# Shaping a minibinder for a Calidithermus repeat protein

A tryptophan, lodged among isoleucines and a methionine, is the landmark of this site. The target is a tetratricopeptide repeat protein from Calidithermus, or possibly one domain of it, and its helices present an oily surface bordered by charged side chains.

Target sequence: MKCDASTTFPPHPQEALSDLLGQARHYLLHDEPGRALRYAQQAEHLARRTDNPPQWAKAQLLWGIGCLQLERPDVAILVLTGALGTYRLLGDREGEWHTLRLIARGWEAMKDLEQAGQTRQAADALDVFPTDGWLEDLVDLVAL

Starting binder, 64 residues: MEKKIIRIVIDTEEDKVYVEYDDGTEEIYKLGDFSEELLKLLRRFLKAQEENPVKVYVELKDLD

Co-folded model of the target and the binder:
């Protein structure tokens, strides 16, 4: 039986990350973005320390959604641009698609419709058909 | 030689954004008033990620 567990990480870091991200999602869905950001921050920190880029990008994406709900599109665009870069390096087209749509909402909130349009065009060019309802529900909250 | 952004730090207590470059220099932008300088930074950062996607750290300071 192969059981070469990694001894360089705390026990169950993926379970801790999943719980933190789930809590952040829960509070975003229940209109408590301030609390959601605290869980997203903890998830971002843990994902970065444990070298988990997919979960790191997801934490930043949740953070960006919370910032949009708090009417801070300037902060949202900055953090979402970080997530965008990570999804691109991973080759995760669905993550990239969601992130670009959120950045476009940020530009709309900042009244920069030229940048919003260019960002949506970049998202459309990915030709993505989303399959993960976990993120789609969250993006629909701010993509009204 | 064109310098590249390697780290962005957002300080919501001071409403500032710190941009660190690969040559060790730093720029500071005021956050929250949608200044033309901030908009130029956002456009430049987004364009850089599109043309040469690299891992760039965006860190937020504690809200408390």
């Amino acid at each position: 039986m192969k059981c070469d567990a990694s001894t360089t990480f705390p026990p169950h870091p993926q379970e801790a990350l999943s719980d933190l991200l789930g809590q952040a999602r829960h509070y975003l869905l229940h209109d408590e973005p301030g609390r959601a950001l605290r869980y997203a921050q903890q998830a971002e920190h843990l994902a970065r320390r444990t070298d988990n880029p997919p979960q790191w990008a997801k934490a930043q994406l949740l953070w960006g959604i919370g910032c949009l709900q708090l009417e801070r599109p300037d902060v949202a665009i900055l953090v979402l641009t970080g997530a965008l870069g990570t999804y691109r390096l991973l080759g995760d087209r669905e993550g990239e698609w969601h992130t670009l749509r959120l950045i476009a909402r940020g530009w709309e909130a900042m009244k920069d419709l030229e940048q919003a349009g260019q960002t949506r065009q970049a998202a459309d060019a990915l030709d993505v058909f989303p399959t993960d309802g976990w993120l789609e529900d969250l993006v629909d909250l701010v993509a009204l | 030689m064109e310098k590249k952004i390697i780290r962005i730090v957002i300080d919501t207590e001071e409403d500032k954004v710190y941009v660190e470059y690969d040559d060790g220099t730093e720029e500071i932008y005021k956050l929250g008033d949608f200044s033309e300088e901030l908009l130029k930074l956002l456009r430049r950062f987004l364009k850089a990620q599109e043309e040469n996607p690299v891992k760039v750290y965006v860190e937020l300071k504690d809200l408390d």

The binder sets a helix beside that tryptophan, W107, while its strands reach the target's L78 and W63. All structures and binding effects here come from computer prediction, not laboratory testing. Each candidate carries one or two mutations in the binder and is compared with the template, the best design so far.

## Candidate 1

Q: In the binder's helix, L42 nestles among the target's I77, L78, W107 and M110, and F45 rests on its T81. If we introduce L42->Y + F45->G, should we expect the binder to improve?

A: No, expect a decline. The model cannot place this binder with confidence. Tyrosine may crowd a space suited to leucine, while glycine removes a ring and tends to loosen helices. Either could be responsible.

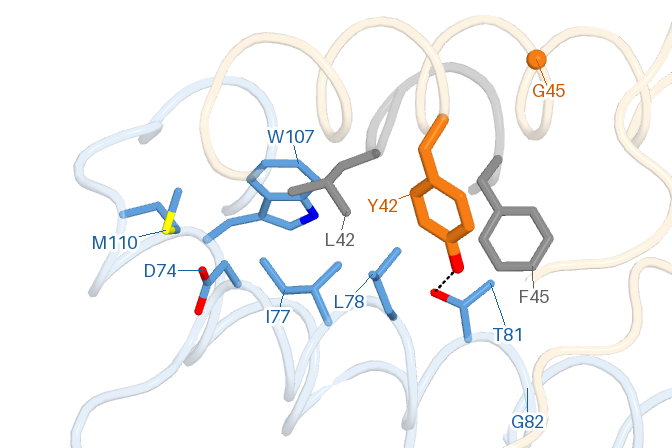
L42->Y + F45->G near the target's I77, L78, T81, W107 and M110, with old side chains gray, new ones orange and target residues blue. The close-ups each come from a single predicted structure, whose polar contacts are dashed; the discussion ignores those that don't recur across predictions.

## Candidate 2

Q: The binder's helical L39 touches the target's W107 and M110, while its loop residue N52 has no lasting partner. In which direction does L39->I + N52->G push predicted binding?

A: Sharply upward, and this becomes the template. I39 keeps only M110, G52 stays unengaged, and the binder's L38 gains the target's D74. These contacts hardly explain so large a gain. Glycine might ease the turn after the helix, but neither mutation is tested alone.

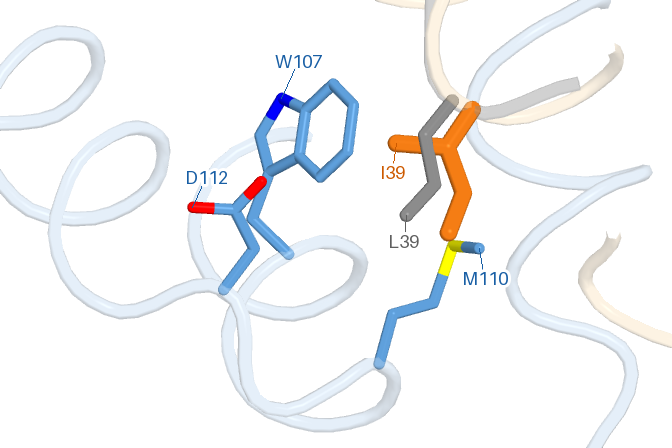
L39->I beside the target's W107, M110 and D112.

## Candidate 3

Q: The binder's helical L46 lies against the target's I103 and W107, and its loop residue K61 makes no steady contact. Would swapping the template for the L46->S + K61->Q variant improve our hit?

A: No, it is a predicted lateral change, so the template stays. S46 only grazes the target's I77, T81 and W107, while Q61 forms a backbone hydrogen bond with the target's Q41. Either the leucine is dispensable or the new bond offsets its loss.

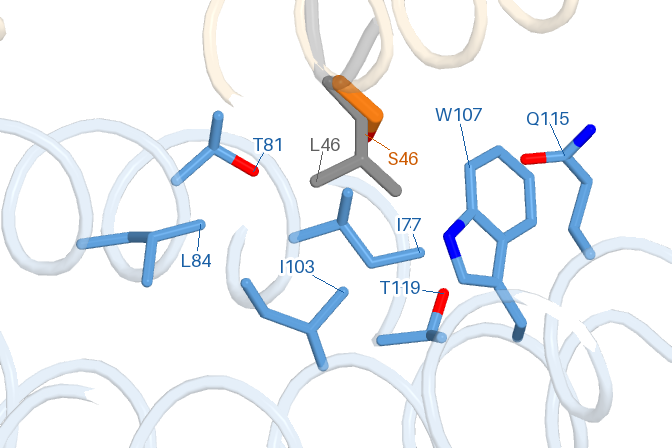
L46->S among the target's I77, T81, I103 and W107.

## Candidate 4

Q: V58, in the binder's fourth strand, touches the target's G82 and makes a backbone hydrogen bond with its Q60. If we introduce V58->I, should we expect an improvement?

A: No, expect a decline. I58 meets the target's W63 and V79 instead, without the hydrogen bond, and the binder's I10 and T12 lose their hold on V79 and W63. The extra carbon probably nudges the strand out of a close fit.

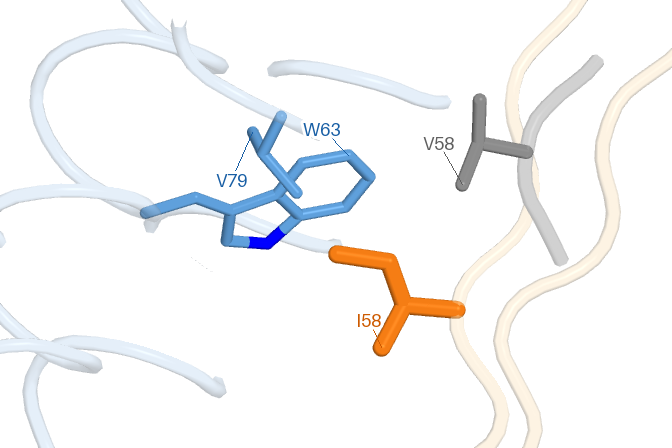
V58->I near the target's W63 and V79, with the old binder laid onto the new pose.

## Candidate 5

Q: The binder's L46 sits against the target's I103 and W107, and its E59, in the fourth strand, brushes the target's R48. Which way does L46->I + E59->L move predicted binding?

A: Steeply downward. I46 keeps only W107, L59 leans on R48, and the binder's G32 loses its backbone hydrogen bond to the target's D74. Since serine is tolerated at 46 in candidate 3, lost packing alone seems an unlikely cause. Isoleucine's branched shape may fit poorly, or oily leucine may suit the charged R48 badly.

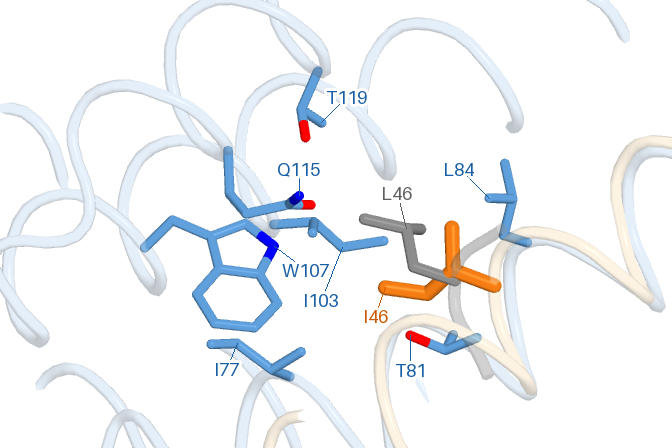
L46->I near the target's I103 and W107.

## Candidate 6

Q: I8, in the binder's first strand, rests on the target's L78. Would replacing the template with the I8->L variant give us a better hit?

A: No, the prediction is a sideways move. L8 only skims L78, and the binder's L31 lets go of the target's V75. A side chain of the same size and oiliness apparently serves about as well.

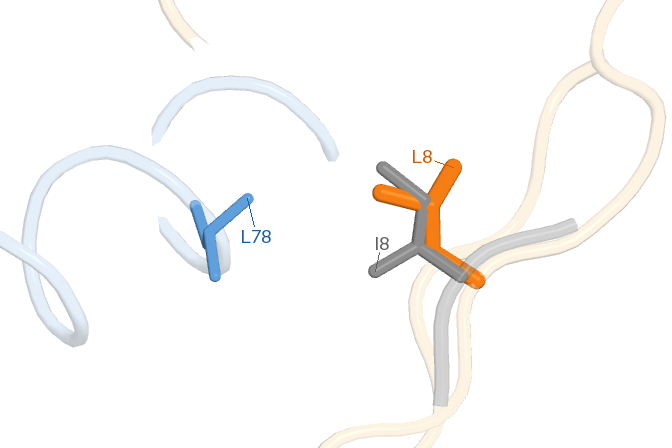
I8->L beside the target's L78.

## Candidate 7

Q: The binder's loop residue L31 touches the target's V75, and its helical F45 covers the target's L78 and T81. With L31->E + F45->L, should we expect the binder to improve?

A: No, expect a large decline. E31 forms a salt bridge with the target's R72 but also approaches its negatively charged D74, whose bond to the binder's G32 disappears. L45 scarcely reaches L78 and T81. Charge repulsion and thinner packing are both plausible causes.

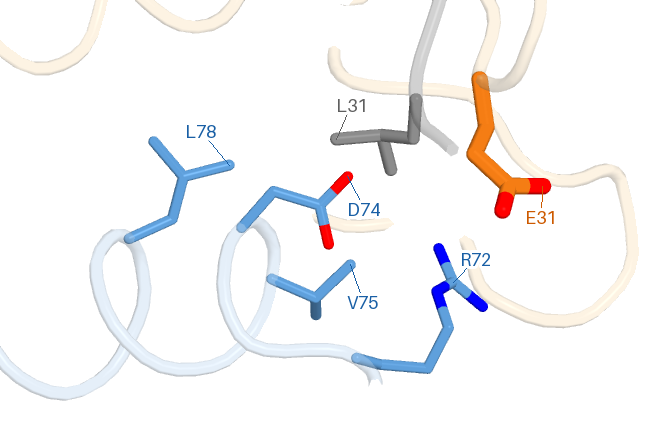
L31->E near the target's R72, D74, V75 and L78.

## Candidate 8

Q: The binder's helical Q49 touches the target's T81, hydrogen-bonds to that residue's backbone, and makes a backbone bond with the target's R88. The binder's terminal D64 has no steady partner. Where does Q49->E + D64->I take predicted binding?

A: Nowhere; it stays put, as does the template. E49 retains both partners but loses the bond to T81, as expected when an amide's hydrogen donor is removed. I64 adds a backbone bond with the target's H45. These changes may cancel, or both may matter little.

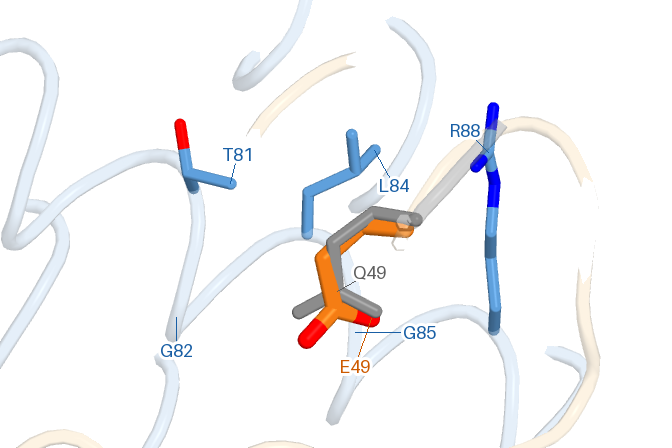
Q49->E near the target's T81, G85 and R88.

## Candidate 9

Q: L41, in the binder's helix, has no consistent contact with the target. Would trading the template for the L41->F variant improve our hit?

A: Yes, an improvement is predicted, and this becomes the template. F41 reaches the target's L78, and the binder's E50 gains a backbone bond with the target's R88 as other contacts shuffle. The larger ring probably spans a gap that leucine cannot, covering more oily surface.

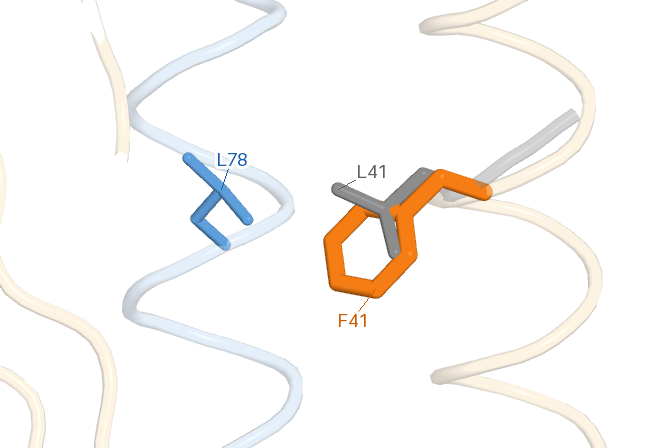
L41->F beside the target's L78.

## Candidate 10

Q: The binder's helical R43 lies along the target's W107 and Q115 and forms a salt bridge with its D112. The binder's loop residue V56 grazes the target's W56 and Q60. If we introduce R43->Y + V56->A, should we expect a gain?

A: No, expect a large decline. The binder shifts, Y43 meets T81 and W107 on the target, and A56 loses touch. The binder's F34 also leaves the target's P73 and D74. Tyrosine cannot replace the salt bridge, a likely cost, though the alanine may contribute.

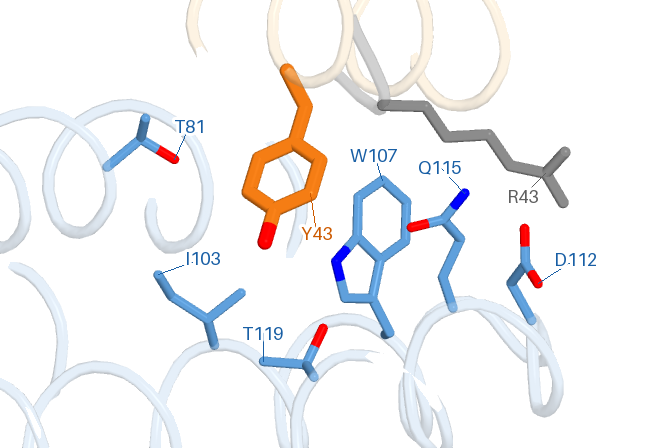
R43->Y near the target's T81, W107, D112 and Q115.

## Candidate 11

Q: The binder's helical E51 has no steady partner, and its loop residue V54 just brushes the target's L89. In which direction does E51->M + V54->A push predicted binding?

A: Neither way, so the template stands. M51 makes glancing contact with the target's R88, and A54 with its G85 and L89. Both positions seem too peripheral for these mutations to count.

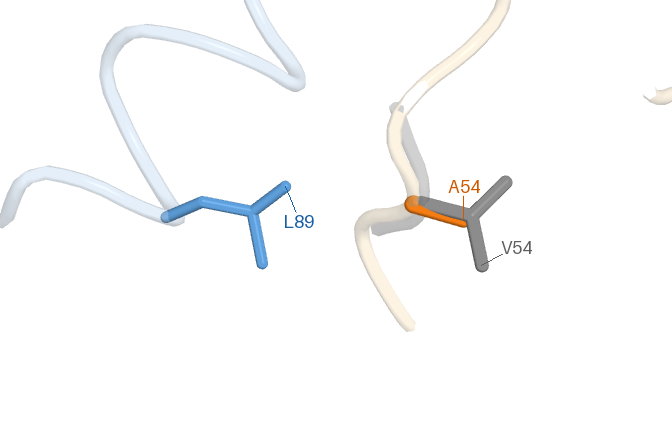
V54->A beside the target's L89.

## Candidate 12

Q: The binder's I8 now grazes the target's L78 from the first strand, while its F41 presses on L78 from the helix. Would the I8->Y + F41->Y variant be a better hit than the template?

A: No, it is a major predicted setback, with no reliable placement of the binder. Each tyrosine would bring a polar hydroxyl toward an oily patch, and position 8 also gains considerable bulk. Crowding or a buried hydroxyl could explain the result.

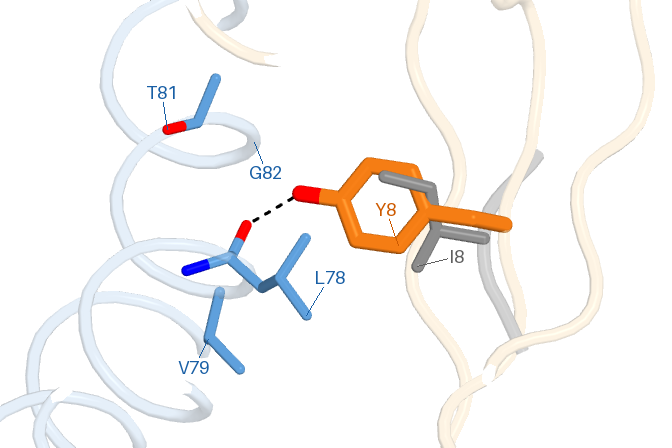
I8->Y near the target's L78, V79, T81 and G82.

## Candidate 13

Q: The binder's loop residue T12 has no steady contact in this template, and its strand residue E59 skims the target's R48 and W63. If we introduce T12->I + E59->S, should we expect the binder to improve?

A: Yes, improvement is expected, and this becomes the template. I12 stays unengaged, and S59 lightly touches the target's E44, R48 and W63. The binder's I10 gains W63, and its V58 forms a backbone bond with the target's Q60. A small, neutral serine near E44 may let the strand settle, but the isoleucine could also be responsible.

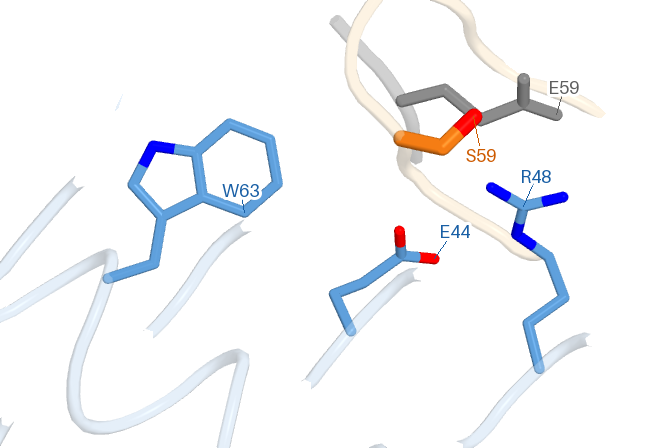
E59->S near the target's E44, R48 and W63.

## Candidate 14

Q: P53, in the loop after the binder's helix, sits against the target's G85, R88 and L89. Which way does P53->L send predicted binding?

A: Far downward. L53 finds no lasting partner, and the binder's F41 loses the target's L78. Proline's compact, rigid ring probably both shapes the loop and fits the surface beside a glycine, which flexible leucine cannot imitate.

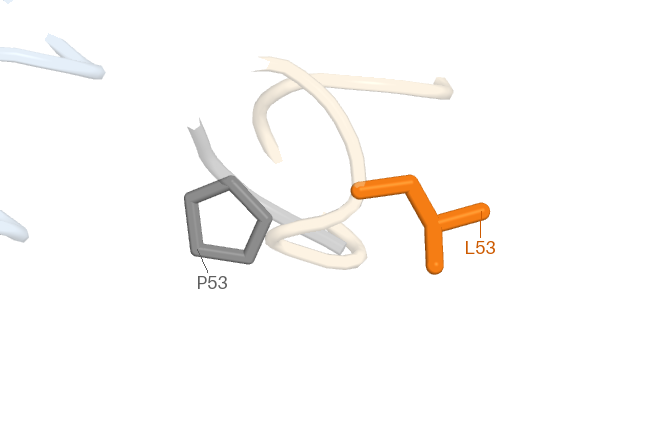
P53->L, with the old binder laid onto the new pose and no target residue close enough to draw.

## Candidate 15

Q: L60, in the binder's fourth strand, rests on the target's Q41 and W63. Would swapping the template for the L60->K variant improve our hit?

A: No, a severe setback is predicted. K60 holds neither partner, and the binder's I10 also loses W63. A charged side chain probably prefers water to the tryptophan's face, releasing this end of the sheet.

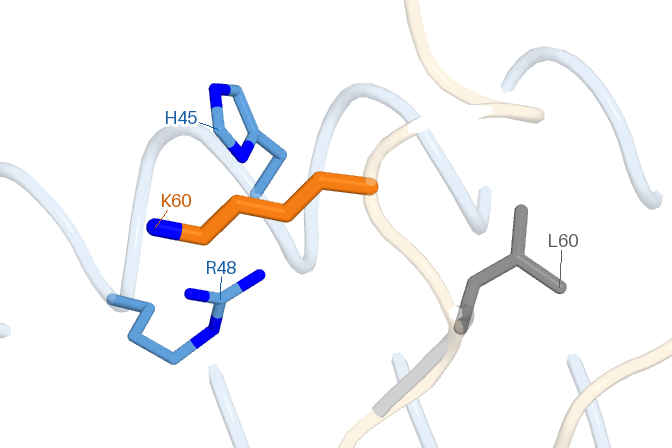
L60->K near the target's H45 and R48, with the old binder laid onto the new pose.

## Candidate 16

Q: The binder's L60 still lies against the target's Q41 and W63. If we introduce the opposite charge with L60->E, should we expect an improvement?

A: No, expect a large decline. E60 makes no steady contact, and the binder's I10 again leaves W63. Since both charges fare badly, the likely problem is the loss of leucine's nonpolar surface.

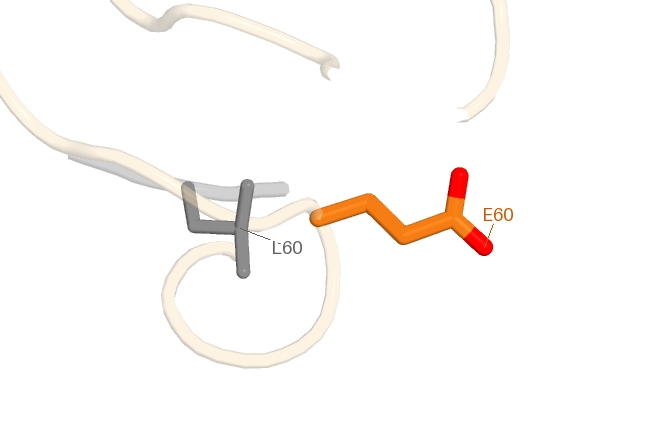
L60->E, with the old binder laid onto the new pose and no target residue near enough to draw.

## The best design

Candidate 13 is the best overall, carrying T12->I + L39->I + L41->F + N52->G + E59->S. It is predicted to bind far better than the start, with a confidently modelled interface.

Final sequence: MEKKIIRIVIDIEEDKVYVEYDDGTEEIYKLGDFSEELIKFLRRFLKAQEEGPVKVYVSLKDLD

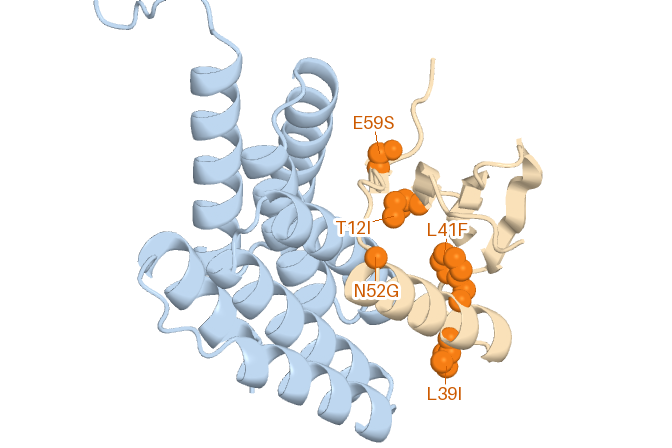
The final complex, with the target pale blue, the binder pale orange and side chains that differ from the start shown as orange spheres.

## What this target wants

The predictions favor a nonpolar core around the target's L78, W107 and M110, supplied by the binder's I8, I10, V17, F34, I39, F41 and L42, with F45 over the target's T81. Single mutations give the clearest guidance for the binder: phenylalanine at 41, proline at 53, valine at 58, leucine at 60, and isoleucine or leucine at 8.

Paired mutations suggest, less firmly, keeping the binder's L31, L42 and F45, along with R43 for its salt bridge to the target's D112. Glycine at 52 and serine at 59 accompany predicted gains, as do isoleucines at 12 and 39. Binder positions 49, 51, 54, 61 and 64 appear tolerant.

The predictions argue against either charge at binder position 60, extra bulk at 58 and leucine at 53. They also hint at avoiding tyrosines in the oily core and an acid beside the target's D74.